Student: The target is a bacterial transposase IS204/IS1001/IS1096/IS1165 DDE domain-containing protein.

Target sequence: MAGIVVQHLTVARVAEGLGVSWDCANTSVLEEGRRVLINDEHRFEGVTTIGVDEYVWRHTRRGDKFVTVIIDLTPLREGRGPARLLDMVEGRSKKAFKEWLSQQDPAWRDRIEVVAMDGFTGFKTAAKEELPDAVEVMDPFHVVQLAGDALDHCRQRVQQDTTGHRGRSGDPLYGVRKTLHTGMDLLTDKQRTRLEGVFAQDAHVGVEATWGIYQKIVAAYRDPDPKAGRAQLAHVIEVISRGVPAALAEIITLGRTLKRRATDVLAYFERPHTSNGPTEALNGRLEHLRGSALGFRNLTNYIARSLLEAGGFRPQLHPQS

Starting minibinder: MSFEYFQFLPIEELRFEVEALLEFVREMGSPRIRERVKRILQELFSVGGEETRELAREALRRL

The two are predicted to dock like this:
């Protein structure tokens, strides 16, 4: 029964088969899933590596509504399976994450070795206060995103400076964002030729310089030798935090940000697989549930449905034949 | 980042900017970026005052 909670059409078929409303069937499935799967006393056993992130669960007229997402990264680090959703709590704040941590058994908290997070200082401070022995790791996905944002801002500034507008079809920098954000070893020959044309223009030297930094950061995380990756990223941070010409303002800002968190950024390389990024499939499933949330009227039910979908219960919900 | 940007800097700011430029190019530049920096420095040498020409000459040697 709980295995059908993750799909709207499946709940409708259960309701039809049982002669009850969709809402009644959905409520019954969620209550059983909570009792059997979510509230299992042993569900948190063996967790040593967690990630914390935010997720927008609702867009409103006054802005986005957030949840704090806690992810078990231990299976990825141990090579025994995918990451799983551990819990979700309302809000995005130091308080939300700290309170969740403080509610956990002290012995469980003492077993947490690594916490992966984005650049939000509130999560870092909560982790330091409630998990003082854990190593804090800045999520590589966030570091690459920071570099990508610098590249986007540089591209947009140069395009504005050279054409007087943000972009139009036919402009040299129009439509190249995805190609610029493609790792060097993933570029096709056509994409390489396009970038060579873009970079051949003298006005685009800042875009090429920022792109080069982006590529070095991506390459550091892709290096099969973590020690080499660490050395390269440490070198990039040192260079861009010290000797960058004022004309490369986006690189200067990136360097300041990464230097400030360099310990957390570089800690990843001693603890590979401590990234929220490999949970892309999990995030896609959460977004699918939100997009098909015709039967979800409140956060509590959304959290329960998300946990049943992404909490690592798939073997129990879909037994092998 | 062009010759026009550099040509109007006061000499003290120009020294800092050229030093930053050389350091960046050495560590993070490409052949294309290095060639553009070379051209900028050559233009500064050709049209600059005495202090600017000496700065540009030394920078070209280090490049």

Tutor: All structures and binding outcomes here are computed predictions, not measurements.

Student: The first step mutates the binder by Met1Phe/Met28Asp. What happens?

Tutor: The pair is expected to reduce affinity, and the variant cannot be placed reliably. Met1 touches the target's Val205 and Ala247, while Met28, in the binder's second helix, nestles among the target's Ile213, Lys216, His235, Val236 and Val239. Burying a charge in that largely hydrophobic pocket is probably costly, though either mutation could be responsible.

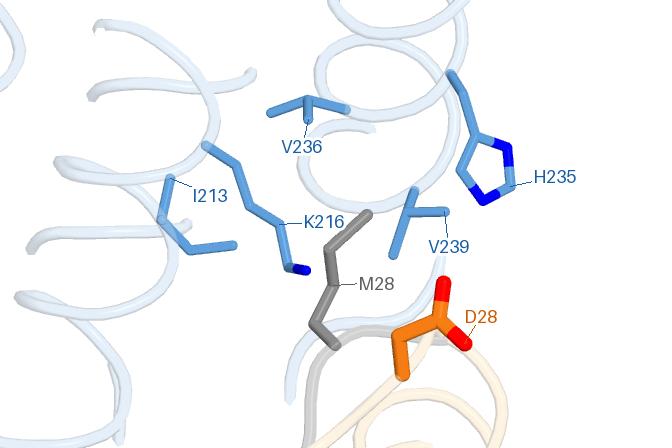
Met28Asp overlaid on the earlier pose near target Ile213, Lys216, His235, Val236 and Val239, with the old side chain gray, the new orange and the target blue. Only one of the repeated predictions is pictured each time, with dashes for its possible hydrogen bonds; the description keeps to bonds found in a majority of the models.

Student: What about Glu17Val/Met28Phe?

Tutor: They are expected to reduce affinity sharply, again leaving the binding position uncertain. Valine cannot reproduce the side-chain hydrogen bond from the binder's Glu17 to the backbone of target Ala246. Phenylalanine is hydrophobic, but may be too rigid for the space methionine fills.

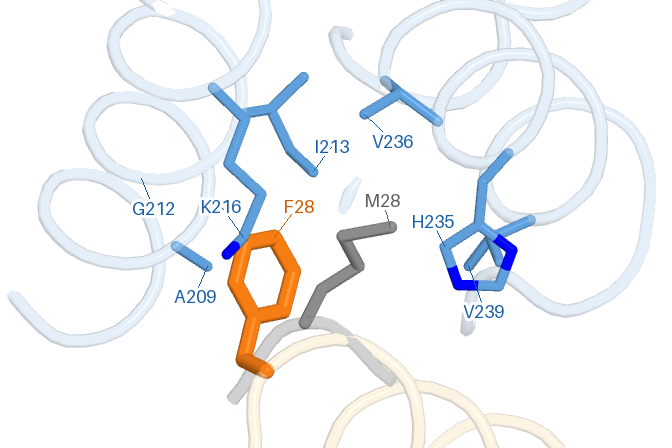
Met28Phe overlaid on the earlier pose, near target Ile213, Lys216, His235 and Val239.

Student: And Glu23His alone?

Tutor: That is expected to enhance affinity greatly, and becomes the running best. In the second helix, Glu23 only grazes the target's Arg242 and Gly243. Histidine rests against Gly243, which the binder's Ala20 now touches too. A flat ring plausibly suits the exposed backbone at a glycine.

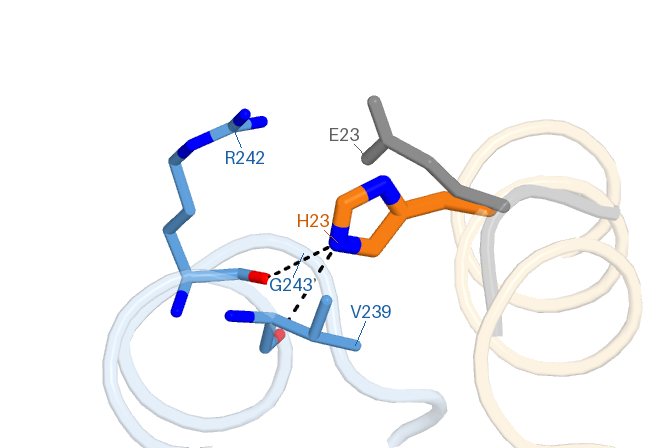
Glu23His beside target Val239, Arg242 and Gly243.

Student: Keeping His23, how does Ala20Val fare?

Tutor: It is expected to reduce affinity, so alanine stays. Both side chains touch the target's Gly243, Val244 and Pro245. The binder's Met1 gains contact with that proline, but its Glu17 loses the hydrogen bond to target Ala246. Perhaps branching close to the backbone nudges the helix against this loop.

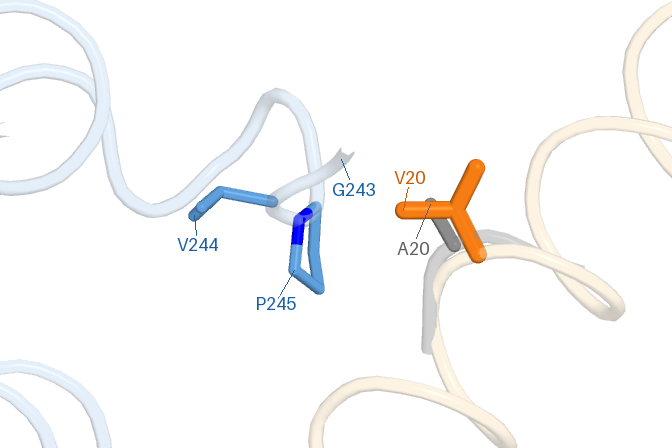
Ala20Val beside target Gly243, Val244 and Pro245.

Student: What does Arg36Lys/Arg39Glu do in the third helix?

Tutor: This pair is expected to reduce affinity and is dropped. Both arginines form salt bridges with the target's Asp202. Lys36 still touches the target's Asp202 and Val205 without a bridge, while Glu39 brings negative charge close to the aspartate. Repulsion is a likely contributor, though the mutations are not separated.

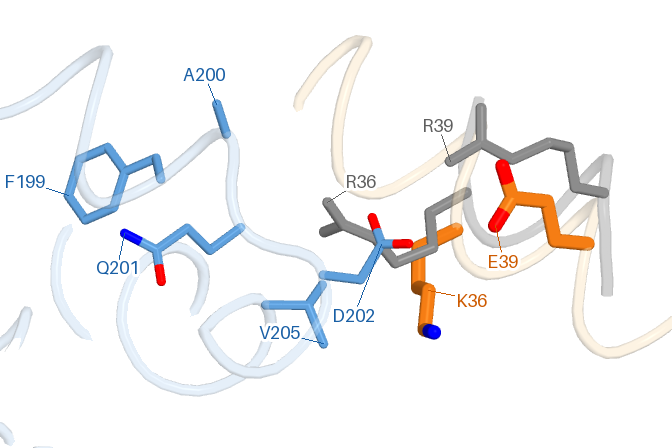
Arg36Lys/Arg39Glu near target Asp202 and Val205.

Student: Next is Glu27Asp/Arg32Tyr.

Tutor: Together they are expected to reduce affinity substantially. The shorter Asp27 still touches target His235, but loses the hydrogen bond to it and the contact with target Val239. Tyr32 lies against the target's Phe199, Ala200 and Glu208 without arginine's salt bridge to Glu208, and the binder's Ile33 loses touch with that glutamate. Either lost polar interaction could matter.

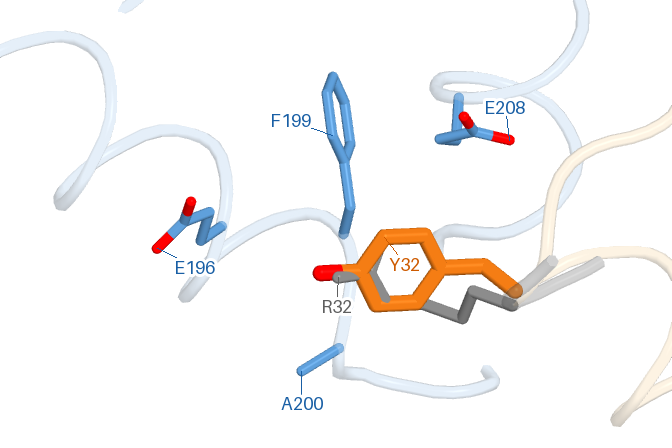
Arg32Tyr among target Glu196, Phe199, Ala200 and Glu208.

Student: What follows from His23Glu/Met28Gln?

Tutor: This combination is expected to reduce affinity greatly, and yields no dependable binding arrangement. It undoes the helpful histidine beside target Gly243 and puts a polar amide in methionine's pocket. The reversal alone could explain a large drop, so glutamine's share is unclear.

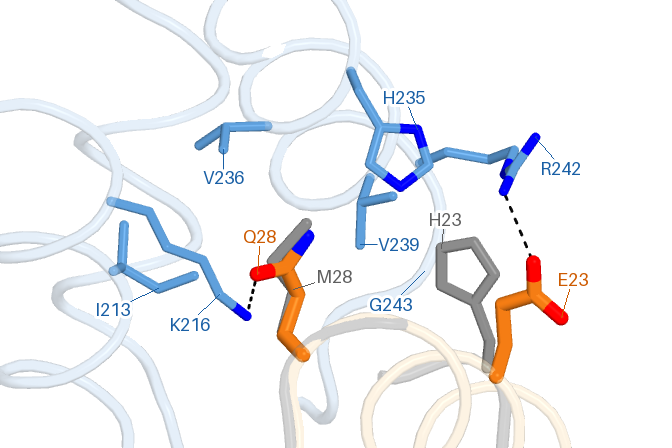
His23Glu/Met28Gln near target Ile213, His235, Val239, Arg242 and Gly243.

Student: How about Ser30Pro, in the loop between the second and third helices?

Tutor: Proline is expected to reduce affinity by a wide margin. Ser30 hydrogen-bonds to the target's Glu208, whereas Pro30 merely touches it. With neither a hydroxyl nor a backbone NH, proline cannot donate that bond, and it may also strain the turn.

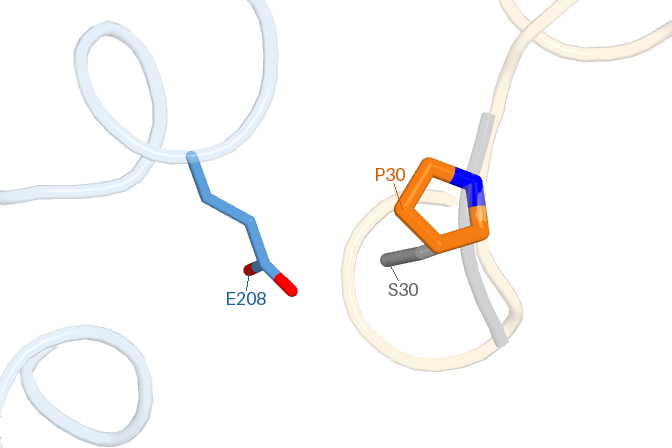
Ser30Pro beside target Glu208.

Student: And Phe8Gly/Phe16Arg?

Tutor: They are expected to enhance affinity, and both join the running best. These positions, in the binder's first and second helices, have no consistent contact with the target before or after, so contacts do not explain the gain.

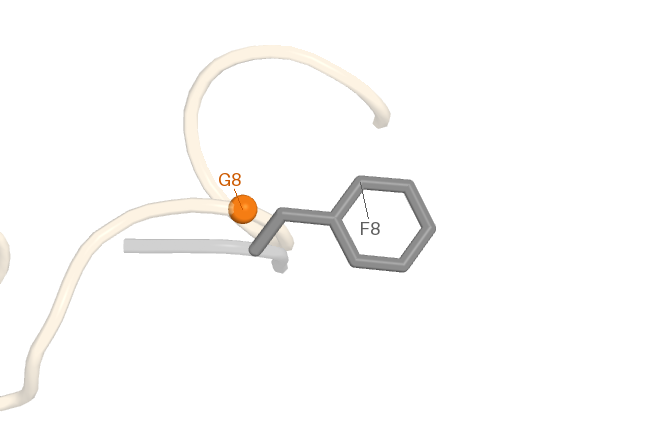
Phe8Gly, with no target residue close enough to draw.

Student: What does Arg32Met do on that background?

Tutor: It is expected to reduce affinity, so arginine remains. Methionine still touches the target's Phe199 and Glu208 but cannot form the salt bridge, suggesting that charge matters here. Other contacts shift too: the binder's His23 loses target Gly243 and a backbone hydrogen bond it has by now to target Val239. New contacts from the binder's Glu17 and Arg36 apparently do not compensate.

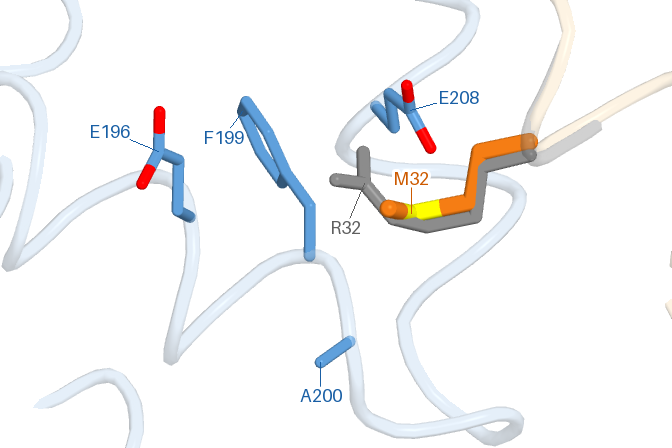
Arg32Met among target Glu196, Phe199, Ala200 and Glu208.

Student: Does Glu43Arg change anything?

Tutor: It is expected to leave affinity about the same, and is not kept. Neither residue at this third-helix position holds a contact with the target, which may be why reversing the charge matters little. The binder's Met1 newly reaches target Leu248, without evident benefit.

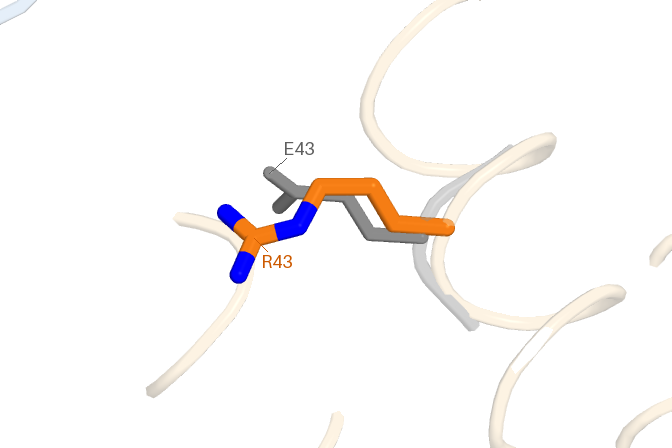
Glu43Arg, with no target residue near enough to show.

Student: What about Ala20Tyr/Arg36Val?

Tutor: The pair is expected to enhance affinity and becomes the running best. Tyr20 meets the target's Gly243, Val244 and Pro245, as alanine does, but offers a broad ring. Val36 still touches the target's Asp202 and Val205, giving up the salt bridge, which therefore seems dispensable.

The binder's Met1, Tyr5 and Glu17 gain contacts with the target's Leu248, Ala247 and Pro245, respectively. Meanwhile, the binder's His23 loses target Gly243 and the hydrogen bond to target Val239, and its Phe24 loses target Pro245. Better coverage of this loop may explain the gain, but neither mutation can be credited alone.

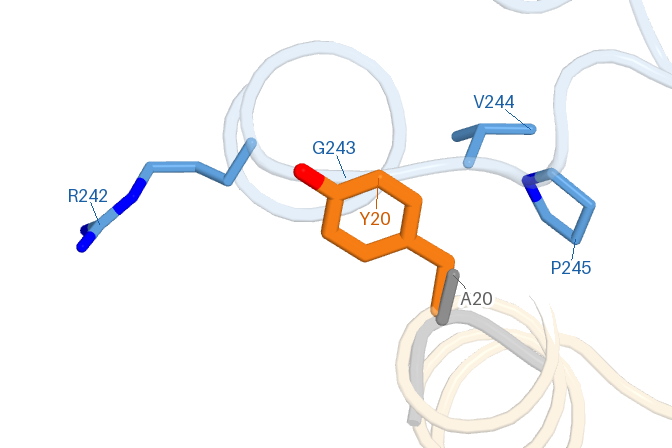
Ala20Tyr beside target Arg242, Gly243, Val244 and Pro245.

Student: How does Leu21His/Phe24Leu compare?

Tutor: It is expected to reduce affinity severely, and the binder's placement becomes uncertain. In the second helix, Leu21 touches target Pro245, and Phe24 fills a hydrophobic patch of the target's Ala209, Ile213, Leu248 and Ile251. A more polar residue at 21 and a smaller one at 24 could both weaken this packing.

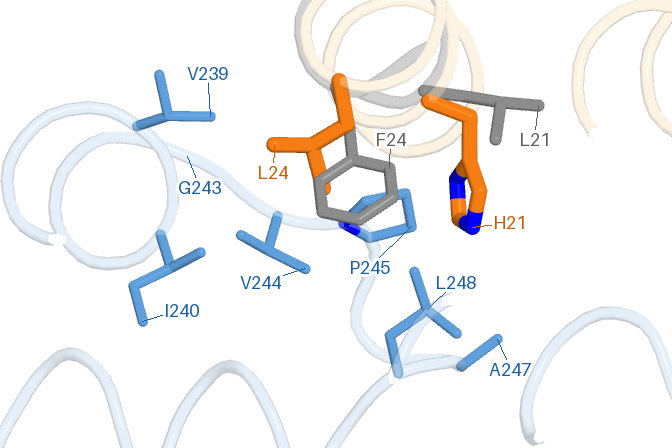
Leu21His/Phe24Leu overlaid on the earlier pose, near target Val239, Ile240, Pro245 and Leu248.

Student: And Phe24Trp?

Tutor: Tryptophan is expected to reduce affinity, so phenylalanine stays. The larger ring keeps the target's Ala209 and Leu248 but loses Ile213 and Ile251, and the binder's His23 parts from target Val239. It probably cannot settle as deeply into the patch.

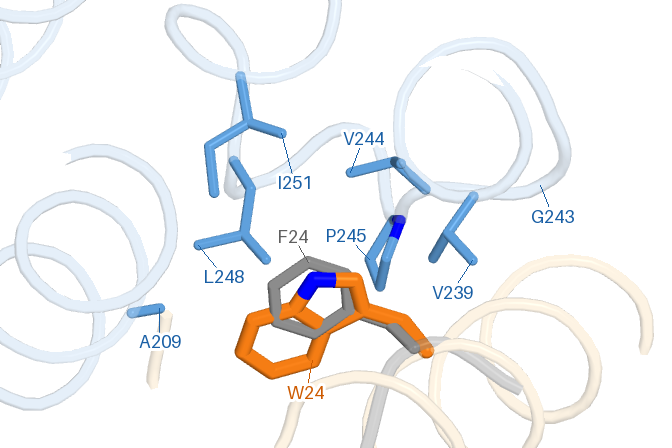
Phe24Trp near target Ala209, Val239, Leu248 and Ile251.

Student: Which design is best overall?

Tutor: The one carrying Phe8Gly/Phe16Arg/Ala20Tyr/Glu23His/Arg36Val. Together these are expected to enhance affinity greatly over the start, and the interface is predicted with confidence.

Final sequence: MSFEYFQGLPIEELRREVEYLLHFVREMGSPRIREVVKRILQELFSVGGEETRELAREALRRL

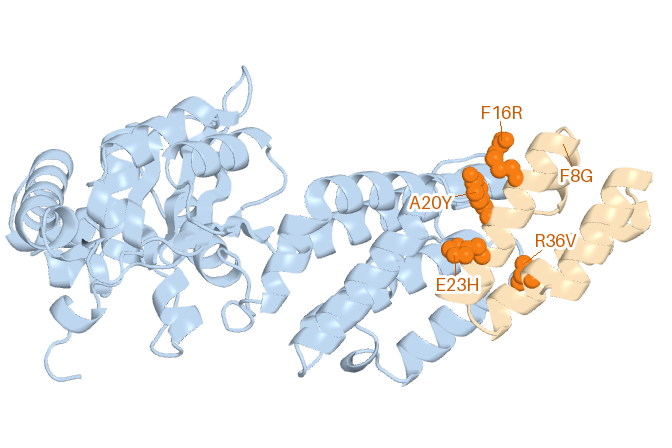
The final complex, with the target pale blue, the binder pale orange and side chains that differ from the start as orange spheres.

Student: So what does this target want from a binder?

Tutor: The predictions favor a hydrophobic center, with the binder's Phe24 and Met28 on either side of target Ile213, supported by the binder's Leu21 and Ile33. Phenylalanine suits position 24 better than tryptophan. Every replacement of Met28 fares poorly, though always alongside another mutation.

Near the target's loop from Gly243 to Ala246, they favor histidine over glutamate at binder position 23, and Glu17 as a hydrogen-bond partner. Tyr20 does well when paired with Val36, whereas valine at 20 is best avoided.

Around the rim, they favor matched polar partners: the binder's Ser30 and Arg32 for target Glu208, its Glu27 for target His235, and its Arg39 for target Asp202. The evidence is most direct at 30 and 32, where proline and an uncharged side chain, respectively, are disfavored. More tentatively, avoid polar groups in the hydrophobic center and negative charge facing target Asp202.